Client: The target is imidazole glycerol phosphate synthase subunit HisH, from Coriobacteriia.

Target sequence: MANAPTIAVIDYHKGNLSSVARGLARAGAEALVTDDPAQIRTADALVLPGVGSFYDAIAFMRESGQDEAVLDAVRGGAGVPFLGICLGLQLLFERGGEGVPTDGAAVESADSYGAGLAPGTVFEAEGRRWVRGLGLLHGSCTVLPSRRLKVPHVGWDQVHLTHSGSRHPLLQGFAEGTNVYFTHSYAVETDIDPSDAVALTHYARNFASVVCRGNLYGCQFHPEKSSAHGHQILENFVALARLSKGLE

Starting minibinder: SYEGMSLRELKEALEAKLREQFGGPYAPLQNVDVDDPRDARFLEVFAHDVDDPAERAEFLRAIEAALRR

Co-folded model of the target and the binder:
């Protein structure tokens, strides 16, 4: 009991969360699937899973108060561990282009990334409409180019680690070039802070497939669907959550 | 000094440096397309793996200068 961290699997009412919750439970966590901001604020760690569009997800999180609960939990004194999966990685960033309403009001922003705007705000910058994400990491999420390759990127593909990525606790026991399961049409752009990208994958373009900054982590692939190698990442995340709980 | 090097020369120098530093092939760089300036920005990701702070800063400055050209 004392060694089982409570990990909130954030439910913004998209998709089936059972594979993520089972993976965390198998790794030794008490997985709590929840849409309740109070439970998000008090969990030992957070997982933001993801399917659906950037806009739909962040809009629901904004309407339900999940956005503020996440920000409170990860930025606070303790800064609990956070793992974004697929869309959940993308929502860590400042802006996304997927599913953005093409009509209606958009805020003018003096900053190209919408600094100061609440998550879910539609704004214009650089000649297009964007949606403000959680804004925890610098960067943008845009569609993969589809000229020669089919989009969405669906299937098993390689993850190439930086040296720092190969030494990061999240990736302990995860080998260079390991194949993992991807299903996504959007990915983070090259405007990412280079120190946040600890692994890259190439499909149609290069993109950060694993990001790490402080207590914030993200995988563009689905570790819960990536066999033993993906489960290794979930085990490592639970270990990070257990360590963080001991500091409180 | 890396000042004045092209992106292609910087990719080669960085690959050689990381190979020497870590004692073996440093394969992740091979997928970086230096002929696409947006993709070439990923050289900065791998420059952060250079252990020596002064040399790391030199690589980062040189890559940024080359990207502006």
């Amino acid at each position: 009991m004392a060694n089982a961290p409570t990990i909130a699997v954030i439910d913004y009412h998209k998709g089936n969360l059972s594979s993520v919750a089972r993976g965390l439970a198998r790794a030794g966590a008490e997985a709590l699937v929840t849409d309740d901001p109070a439970q998000i604020r008090t969990a030992d760690a957070l997982v933001l899973p993801g399917v659906g569009s950037f806009y739909d997800a962040i809009a629901f999180m904004r309407e339900s108060g999940q956005d503020e609960a996440v920000l409170d939990a990860v930025r606070g004194g303790a800064g609990v561990p956070f793992l974004g999966i697929c869309l959940g990685l993308q929502l860590l960033f400042e802006r996304g282009g997927e599913g953005v309403p093409t009509d209606g009001a958009a805020v003018e922003s003096a900053d190209s990334y919408g600094a100061g705007l609440a998550p879910g705000t539609v704004f214009e910058a650089e000649g297009r409409r964007w949606v403000r994400g959680l804004g925890l990491l610098h960067g943008s999420c845009t569609v993969l180019p589809s000229r020669r390759l089919k989009v969405p990127h669906v299937g098993w593909d390689q993850v190439h680690l930086t040296h720092s990525g190969s030494r990061h606790p999240l990736l302990q026991g995860f080998a260079e070039g390991t194949n993992v399961y991807f299903t996504h049409s959007y990915a983070v752009e090259t405007d990412i802070d280079p120190s946040d990208a600890v692994a890259l994958t190439h499909y149609a373009r290069n993109f950060a497939s694993v990001v790490c900054r402080g207590n914030l982590y993200g995988c563009q692939f689905h570790p819960e669907k990536s066999s033993a190698h993906g489960h290794q990442i979930l085990e490592n995340f639970v270990a990070l959550a257990r360590l963080s709980k001991g500091l409180e | 000094s890396y000042e004045g090097m092209s992106l292609r020369e910087l990719k080669e120098a960085l690959e050689a440096k990381l190979r020497e530093q870590f004692g073996g092939p440093y394969a992740p760089l091979q997928n970086v397309d230096v002929d696409d300036p947006r993709d070439a920005r990923f050289l900065e990701v791998f420059a952060h793996d250079v252990d020596d702070p002064a040399e790391r800063a030199e690589f980062l400055r040189a890559i940024e200068a080359a990207l502006r050209r």

Consultant: Every structure and binding outcome we discuss comes from computation, not from measurement.

Client: Is the R38Y+F42Y+E44I variant a stronger or weaker binder than the starting design?

Consultant: Weaker, by prediction. In the binder's second helix, R38 originally forms a salt bridge with target E189, F42 rests on target T190, L200 and N206, and E44 lies against target P194. The variant has no reliable docked position. Losing the charge pair or burying a hydroxyl could be responsible, but the effects can't be separated. The start remains our baseline.

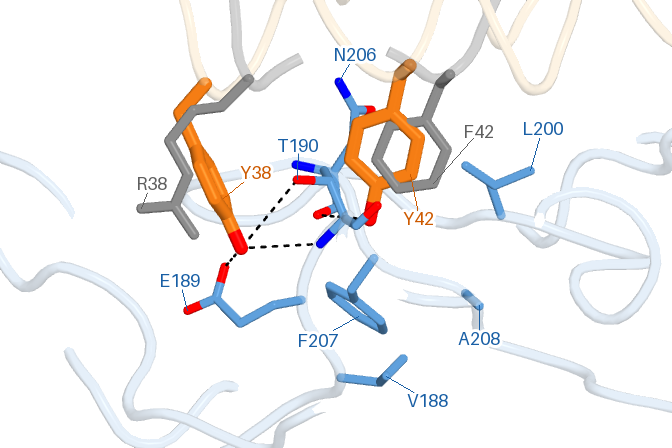
Binder mutations F42Y and R38Y near target E189, T190, L200 and N206, with old side chains gray, new ones orange and target residues blue. Here and below, any dashes link polar atoms that lie close in one sampled model; the text follows the consensus of the predictions, so the two can differ.

Client: Tell me whether F42E+E44N affects how the binder binds the target.

Consultant: It seems to: predicted binding weakens, and no convincing complex emerges. Asparagine shortens the side chain beside target P194, while glutamate puts a charge where the phenyl ring meets target L200. Burying a charge against leucine is usually costly, though either mutation could be responsible. Neither is kept.

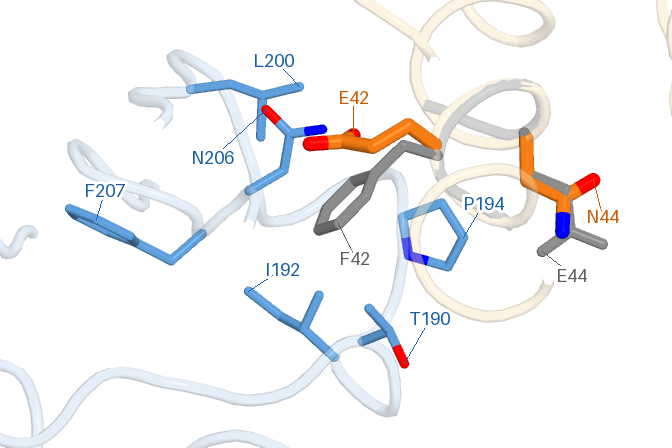
F42E and E44N laid onto the earlier design's pose, near target T190, P194, L200 and N206.

Client: Can the P28H+R38L+R41L variant out-bind the baseline?

Consultant: No, it is predicted to fall short, so the baseline stands. Binder P28, in a loop, only grazes target H160, L161 and E176. On the second helix, R38 pairs with target E189, and R41 lies against target T190 and hydrogen-bonds to its backbone. Leucine side chains can make neither polar interaction, which may explain why the variant's placement is uncertain.

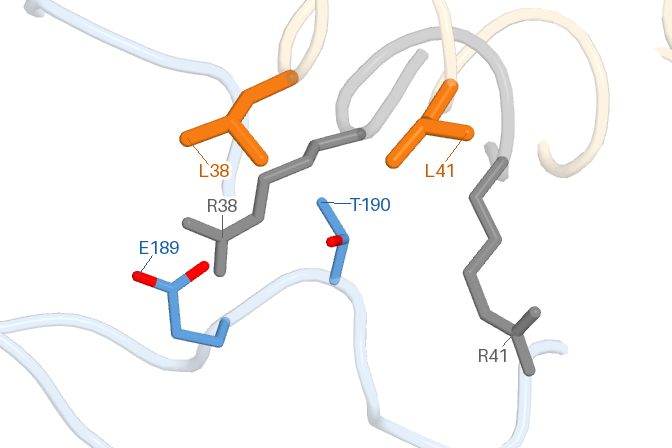
R41L and R38L beside target E189 and T190.

Client: Say whether Q30K+E44L hurts or helps binding.

Consultant: It helps, in the model. Binder loop position 30 has no steady target contact as either glutamine or lysine. Position 44 touches target P194 before and after, and leucine plausibly suits that nonpolar ring better than charged glutamate does, though this round doesn't isolate it. Both mutations enter the baseline.

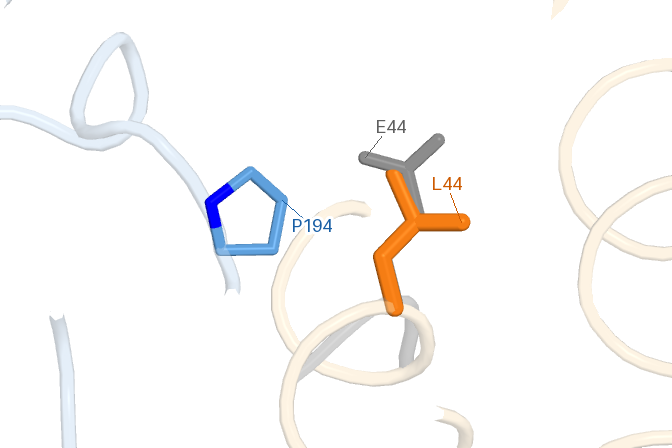
E44L beside target P194.

Client: Before I put E15I+A27L+F42I on the order sheet, tell me: does it hurt binding?

Consultant: No, it is actually predicted to help. Binder L27, in the loop, reaches target H160, where alanine has no steady contact. I42 keeps target T190, L200 and N206 but gives up F207, and position 15, in the first helix, stays off the interface.

Elsewhere, binder P28 gains target L200, while binder N31 loses its backbone hydrogen bond to target N206. Binder D39 and F46 also stop packing against target N206 and T162, respectively. The added loop packing may outweigh those losses. All three mutations carry forward.

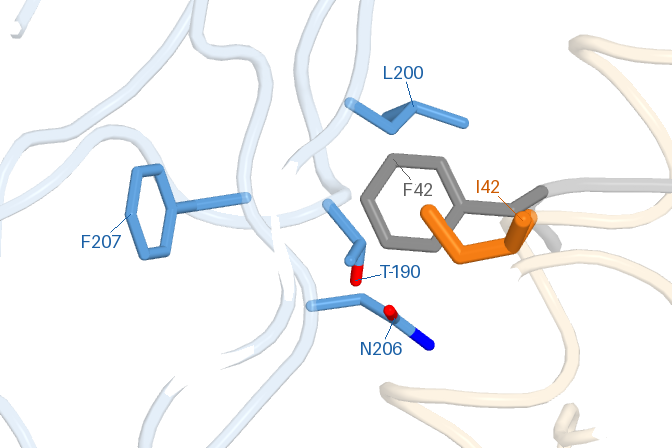
F42I among target T190, L200, N206 and F207.

Client: Is Y26M+P28S+I42H stronger or weaker than that baseline?

Consultant: Much weaker, as computed, with no dependable binding arrangement. In the baseline loop, Y26 brushes target L161 and H163, and P28 sits against target H160 and L200. Binder I42 also covers that leucine. Serine and histidine would make its surroundings more polar, and losing proline may loosen the loop. We keep none of them.

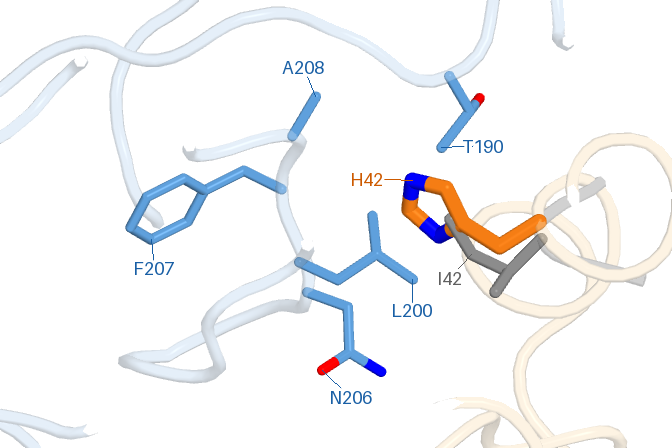
I42H near target T190, L200, N206 and F207.

Client: Does P28E+V45L affect binding?

Consultant: It seems to: modelled binding weakens sharply, and the baseline stays. Binder V45, on the second helix, nestles against target P194 and A197. Leucine might crowd that spot, while glutamate would bring a charge to the proline's place by target H160 and L200. Without a trustworthy structure for the variant, both remain guesses.

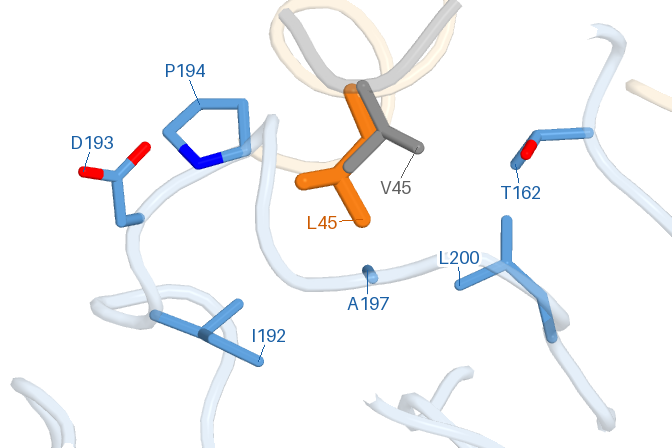
V45L near target I192, P194, A197 and L200.

Client: Can L44H alone out-bind the baseline?

Consultant: No, it falls far short in the prediction. Leucine's contact with target P194 gives way to a binder that can't be placed with confidence. I infer that a rigid, polar imidazole fits the proline poorly, although polarity can't be the whole story, since the starting design docks with glutamate there. L44 stays.

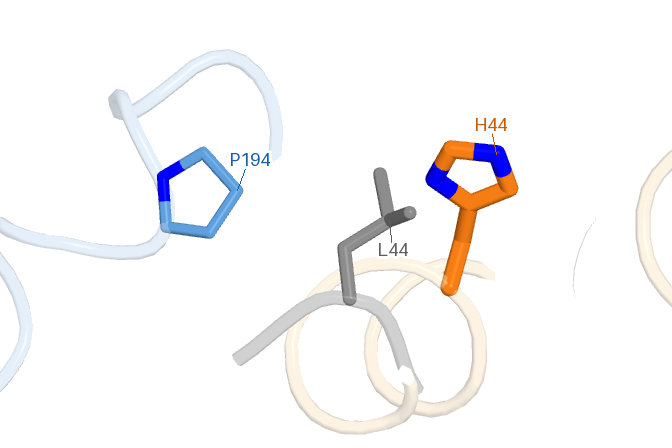
L44H beside target P194.

Client: Say whether F46L hurts or helps.

Consultant: Neither, computationally. Binder F46, on the second helix, leans on target L200, which the smaller leucine hardly reaches. Binder P28 also loses that contact, while binder N31 gains one with target H202. The aromatic ring looks dispensable, but with no clear gain the baseline keeps it.

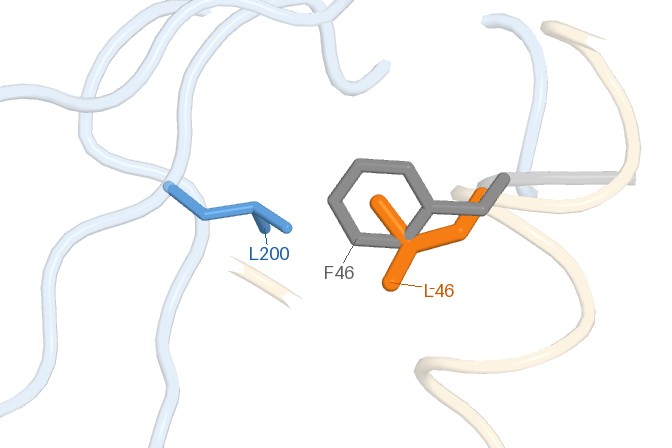
F46L beside target L200.

Client: Before I order F22H, does it hurt binding?

Consultant: No, it is expected to help. This residue in the binder's first helix lies against target H163 both before and after, so a change of partners doesn't explain the gain. Histidine keeps a flat ring and adds nitrogens capable of hydrogen bonding, which may suit a histidine neighbor. F22H joins the baseline.

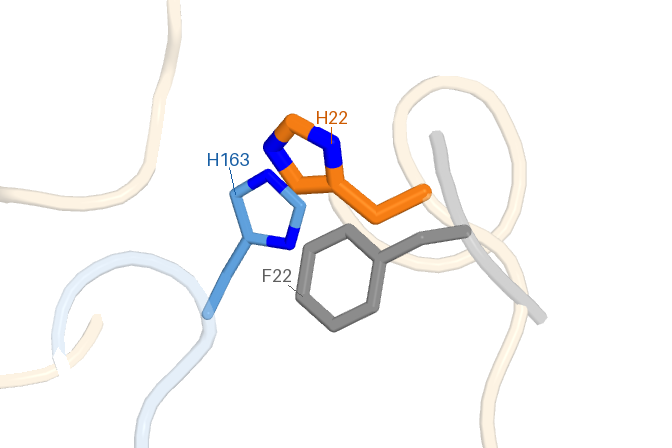
F22H beside target H163.

Client: Is the A62L variant a stronger or weaker binder?

Consultant: Neither, it is predicted to be about on par with the baseline. Position 62 is in the binder's third helix, and neither residue makes lasting contact with the target. The extra nonpolar surface apparently has nothing to engage, and A62 remains.

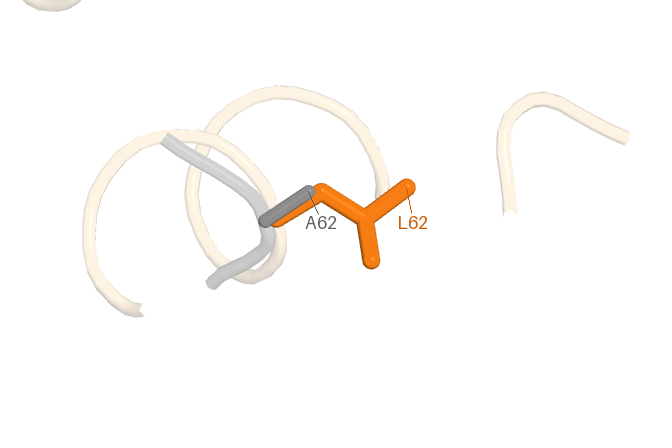
A62L, with no target residue close enough to be drawn.

Client: Tell me whether H22P+P28A+L44I affects binding.

Consultant: It seems to: computed binding drops steeply, leaving no credible docking. Each mutation alters a contact: binder H22 with target H163, P28 with target H160 and L200, and L44 with target P194. Proline can disrupt the first helix, alanine makes the loop more flexible, and isoleucine branches closer to the backbone than leucine. Any could contribute, and none is adopted.

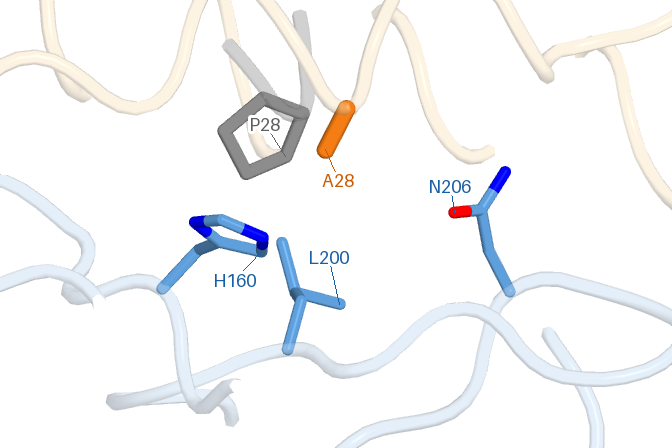
P28A near target H160, L200 and N206.

Client: Can R38S+D39Q+D49N out-bind the baseline?

Consultant: No, the prediction puts it far behind, with its position unresolved. On the baseline's second helix, R38 pairs with target E189 and has a backbone hydrogen bond with target T190, while D39 hydrogen-bonds to target N206. Binder D49 rests against target T162 and H163 and hydrogen-bonds to the backbone of H163 and S164. Neutral asparagine may hold backbone NH groups less well than a carboxylate, but the other mutations could matter as much. The baseline is unchanged.

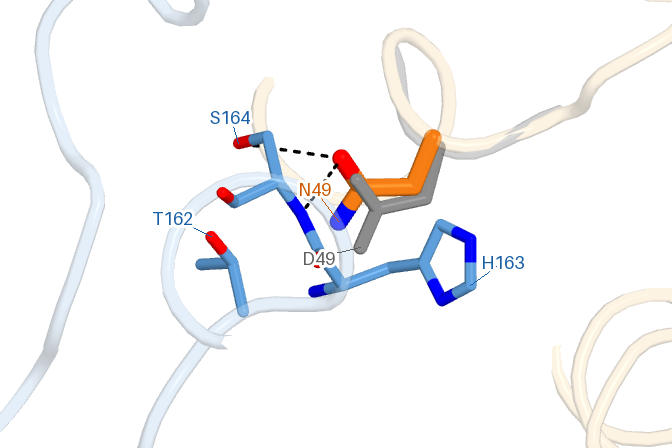
D49N beside target T162, H163 and S164.

Client: Does P28L+D39H+L44W hurt or help?

Consultant: It hurts predicted binding badly, and the variant has no reliable placement. Leucine removes the loop proline that meets target H160 and L200, histidine may not reproduce aspartate's hydrogen bond to target N206, and tryptophan may be too bulky beside target P194. The causes can't be untangled, and all three are dropped.

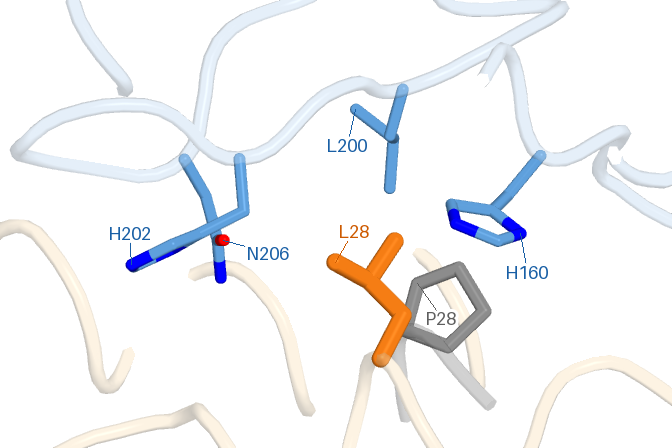
P28L near target H160, L200, H202 and N206.

Client: Before I order R38N+V45F, does it hurt binding?

Consultant: Yes, predicted binding suffers. Binder N38 keeps the backbone hydrogen bond with target T190 but loses the salt bridge to E189. F45 retains valine's partners, target P194 and A197, and spreads onto T190, I192 and L200. Touching more doesn't guarantee a better fit: the ring may crowd the site, or the lost charge pair may dominate. We retain R38 and V45.

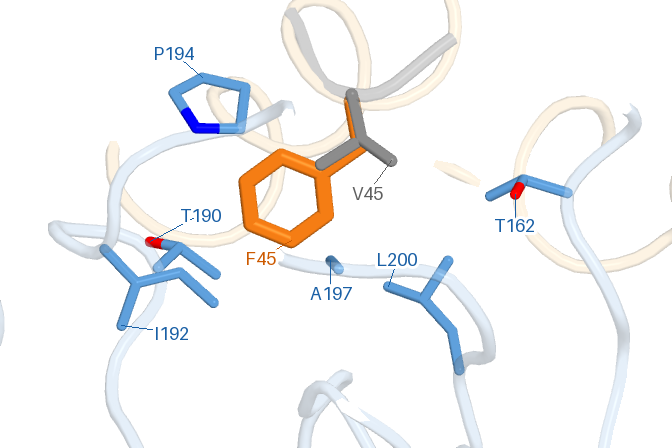
V45F among target T190, I192, P194, A197 and L200.

Client: Is F46A+H48N+V50I stronger or weaker than the baseline?

Consultant: Much stronger, by prediction. On the binder's second helix, A46 gives up phenylalanine's contact with target L200, and N48 only skims target P194 and S195, where histidine packs. Loop position 50 has no steady contact either way. Meanwhile, binder Y26 gains target T162, L27 gains target E176, and P28 gains target L161. Trimming the helix may let their loop settle closer, though no single mutation can take the credit. All three enter the baseline.

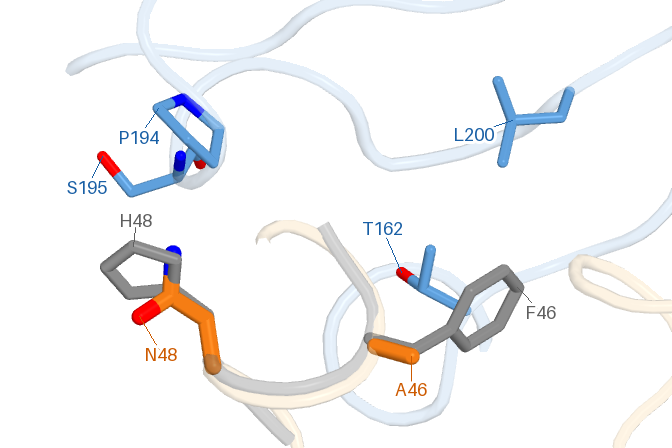
H48N and F46A near target T162, P194, S195 and L200.

Client: Tell me whether L27P+K30V affects binding.

Consultant: It doesn't appear to, in the model. Binder P27 keeps leucine's contacts with target H160 and E176, so either nonpolar residue seems to serve. V30 loses lysine's faint touch on target Q158 and H160, and binder P28 loses target T162. The baseline stays.

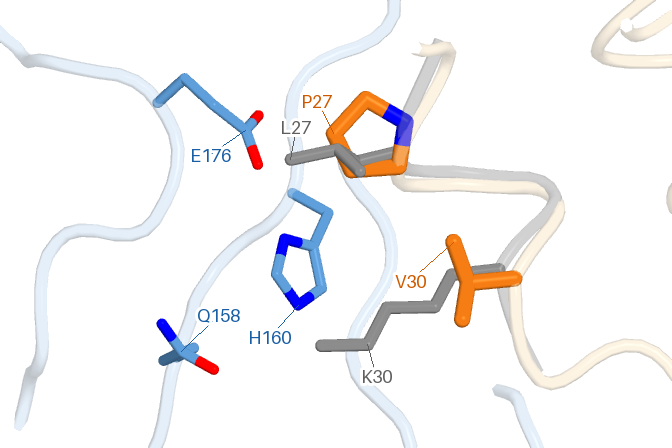
L27P and K30V near target Q158, H160 and E176.

Client: Which design comes out best overall?

Consultant: The one carrying E15I+F22H+A27L+Q30K+F42I+E44L+F46A+H48N+V50I. It is predicted to bind far better than the start, with a confidently modelled interface.

Final sequence: SYEGMSLRELKEALIAKLREQHGGPYLPLKNVDVDDPRDARILLVAANDIDDPAERAEFLRAIEAALRR

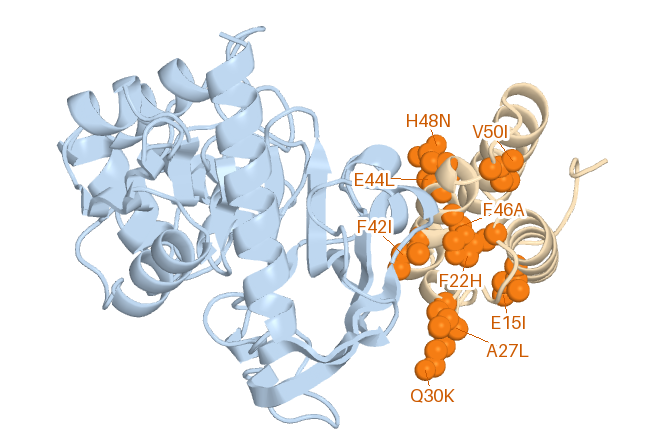
The final complex, with the target pale blue, the binder pale orange and side chains that differ from the start as orange spheres.

Client: So what does this target want from a binder?

Consultant: The predictions favor medium-sized nonpolar side chains on the binder's second helix: I42 against target T190, L200 and N206, L44 on target P194, and V45 by target P194 and A197. Around them, they favor keeping the hydrogen bonds: R38 and R41 to target T190, D39 to target N206, and D49 to the backbone of target H163 and S164. Binder H22 packs against target H163 and, in the final model, hydrogen-bonds to it. The loop does well with leucine or proline at 27 and proline at 28, beside target H160, and smaller residues at 46 and 48 accompany a large predicted gain.

Avoid histidine at 44. Variants with polar groups at 42, larger residues at 45, or replacements for P28 or R38 are also all predicted to bind worse, though those warnings come only from combined mutations.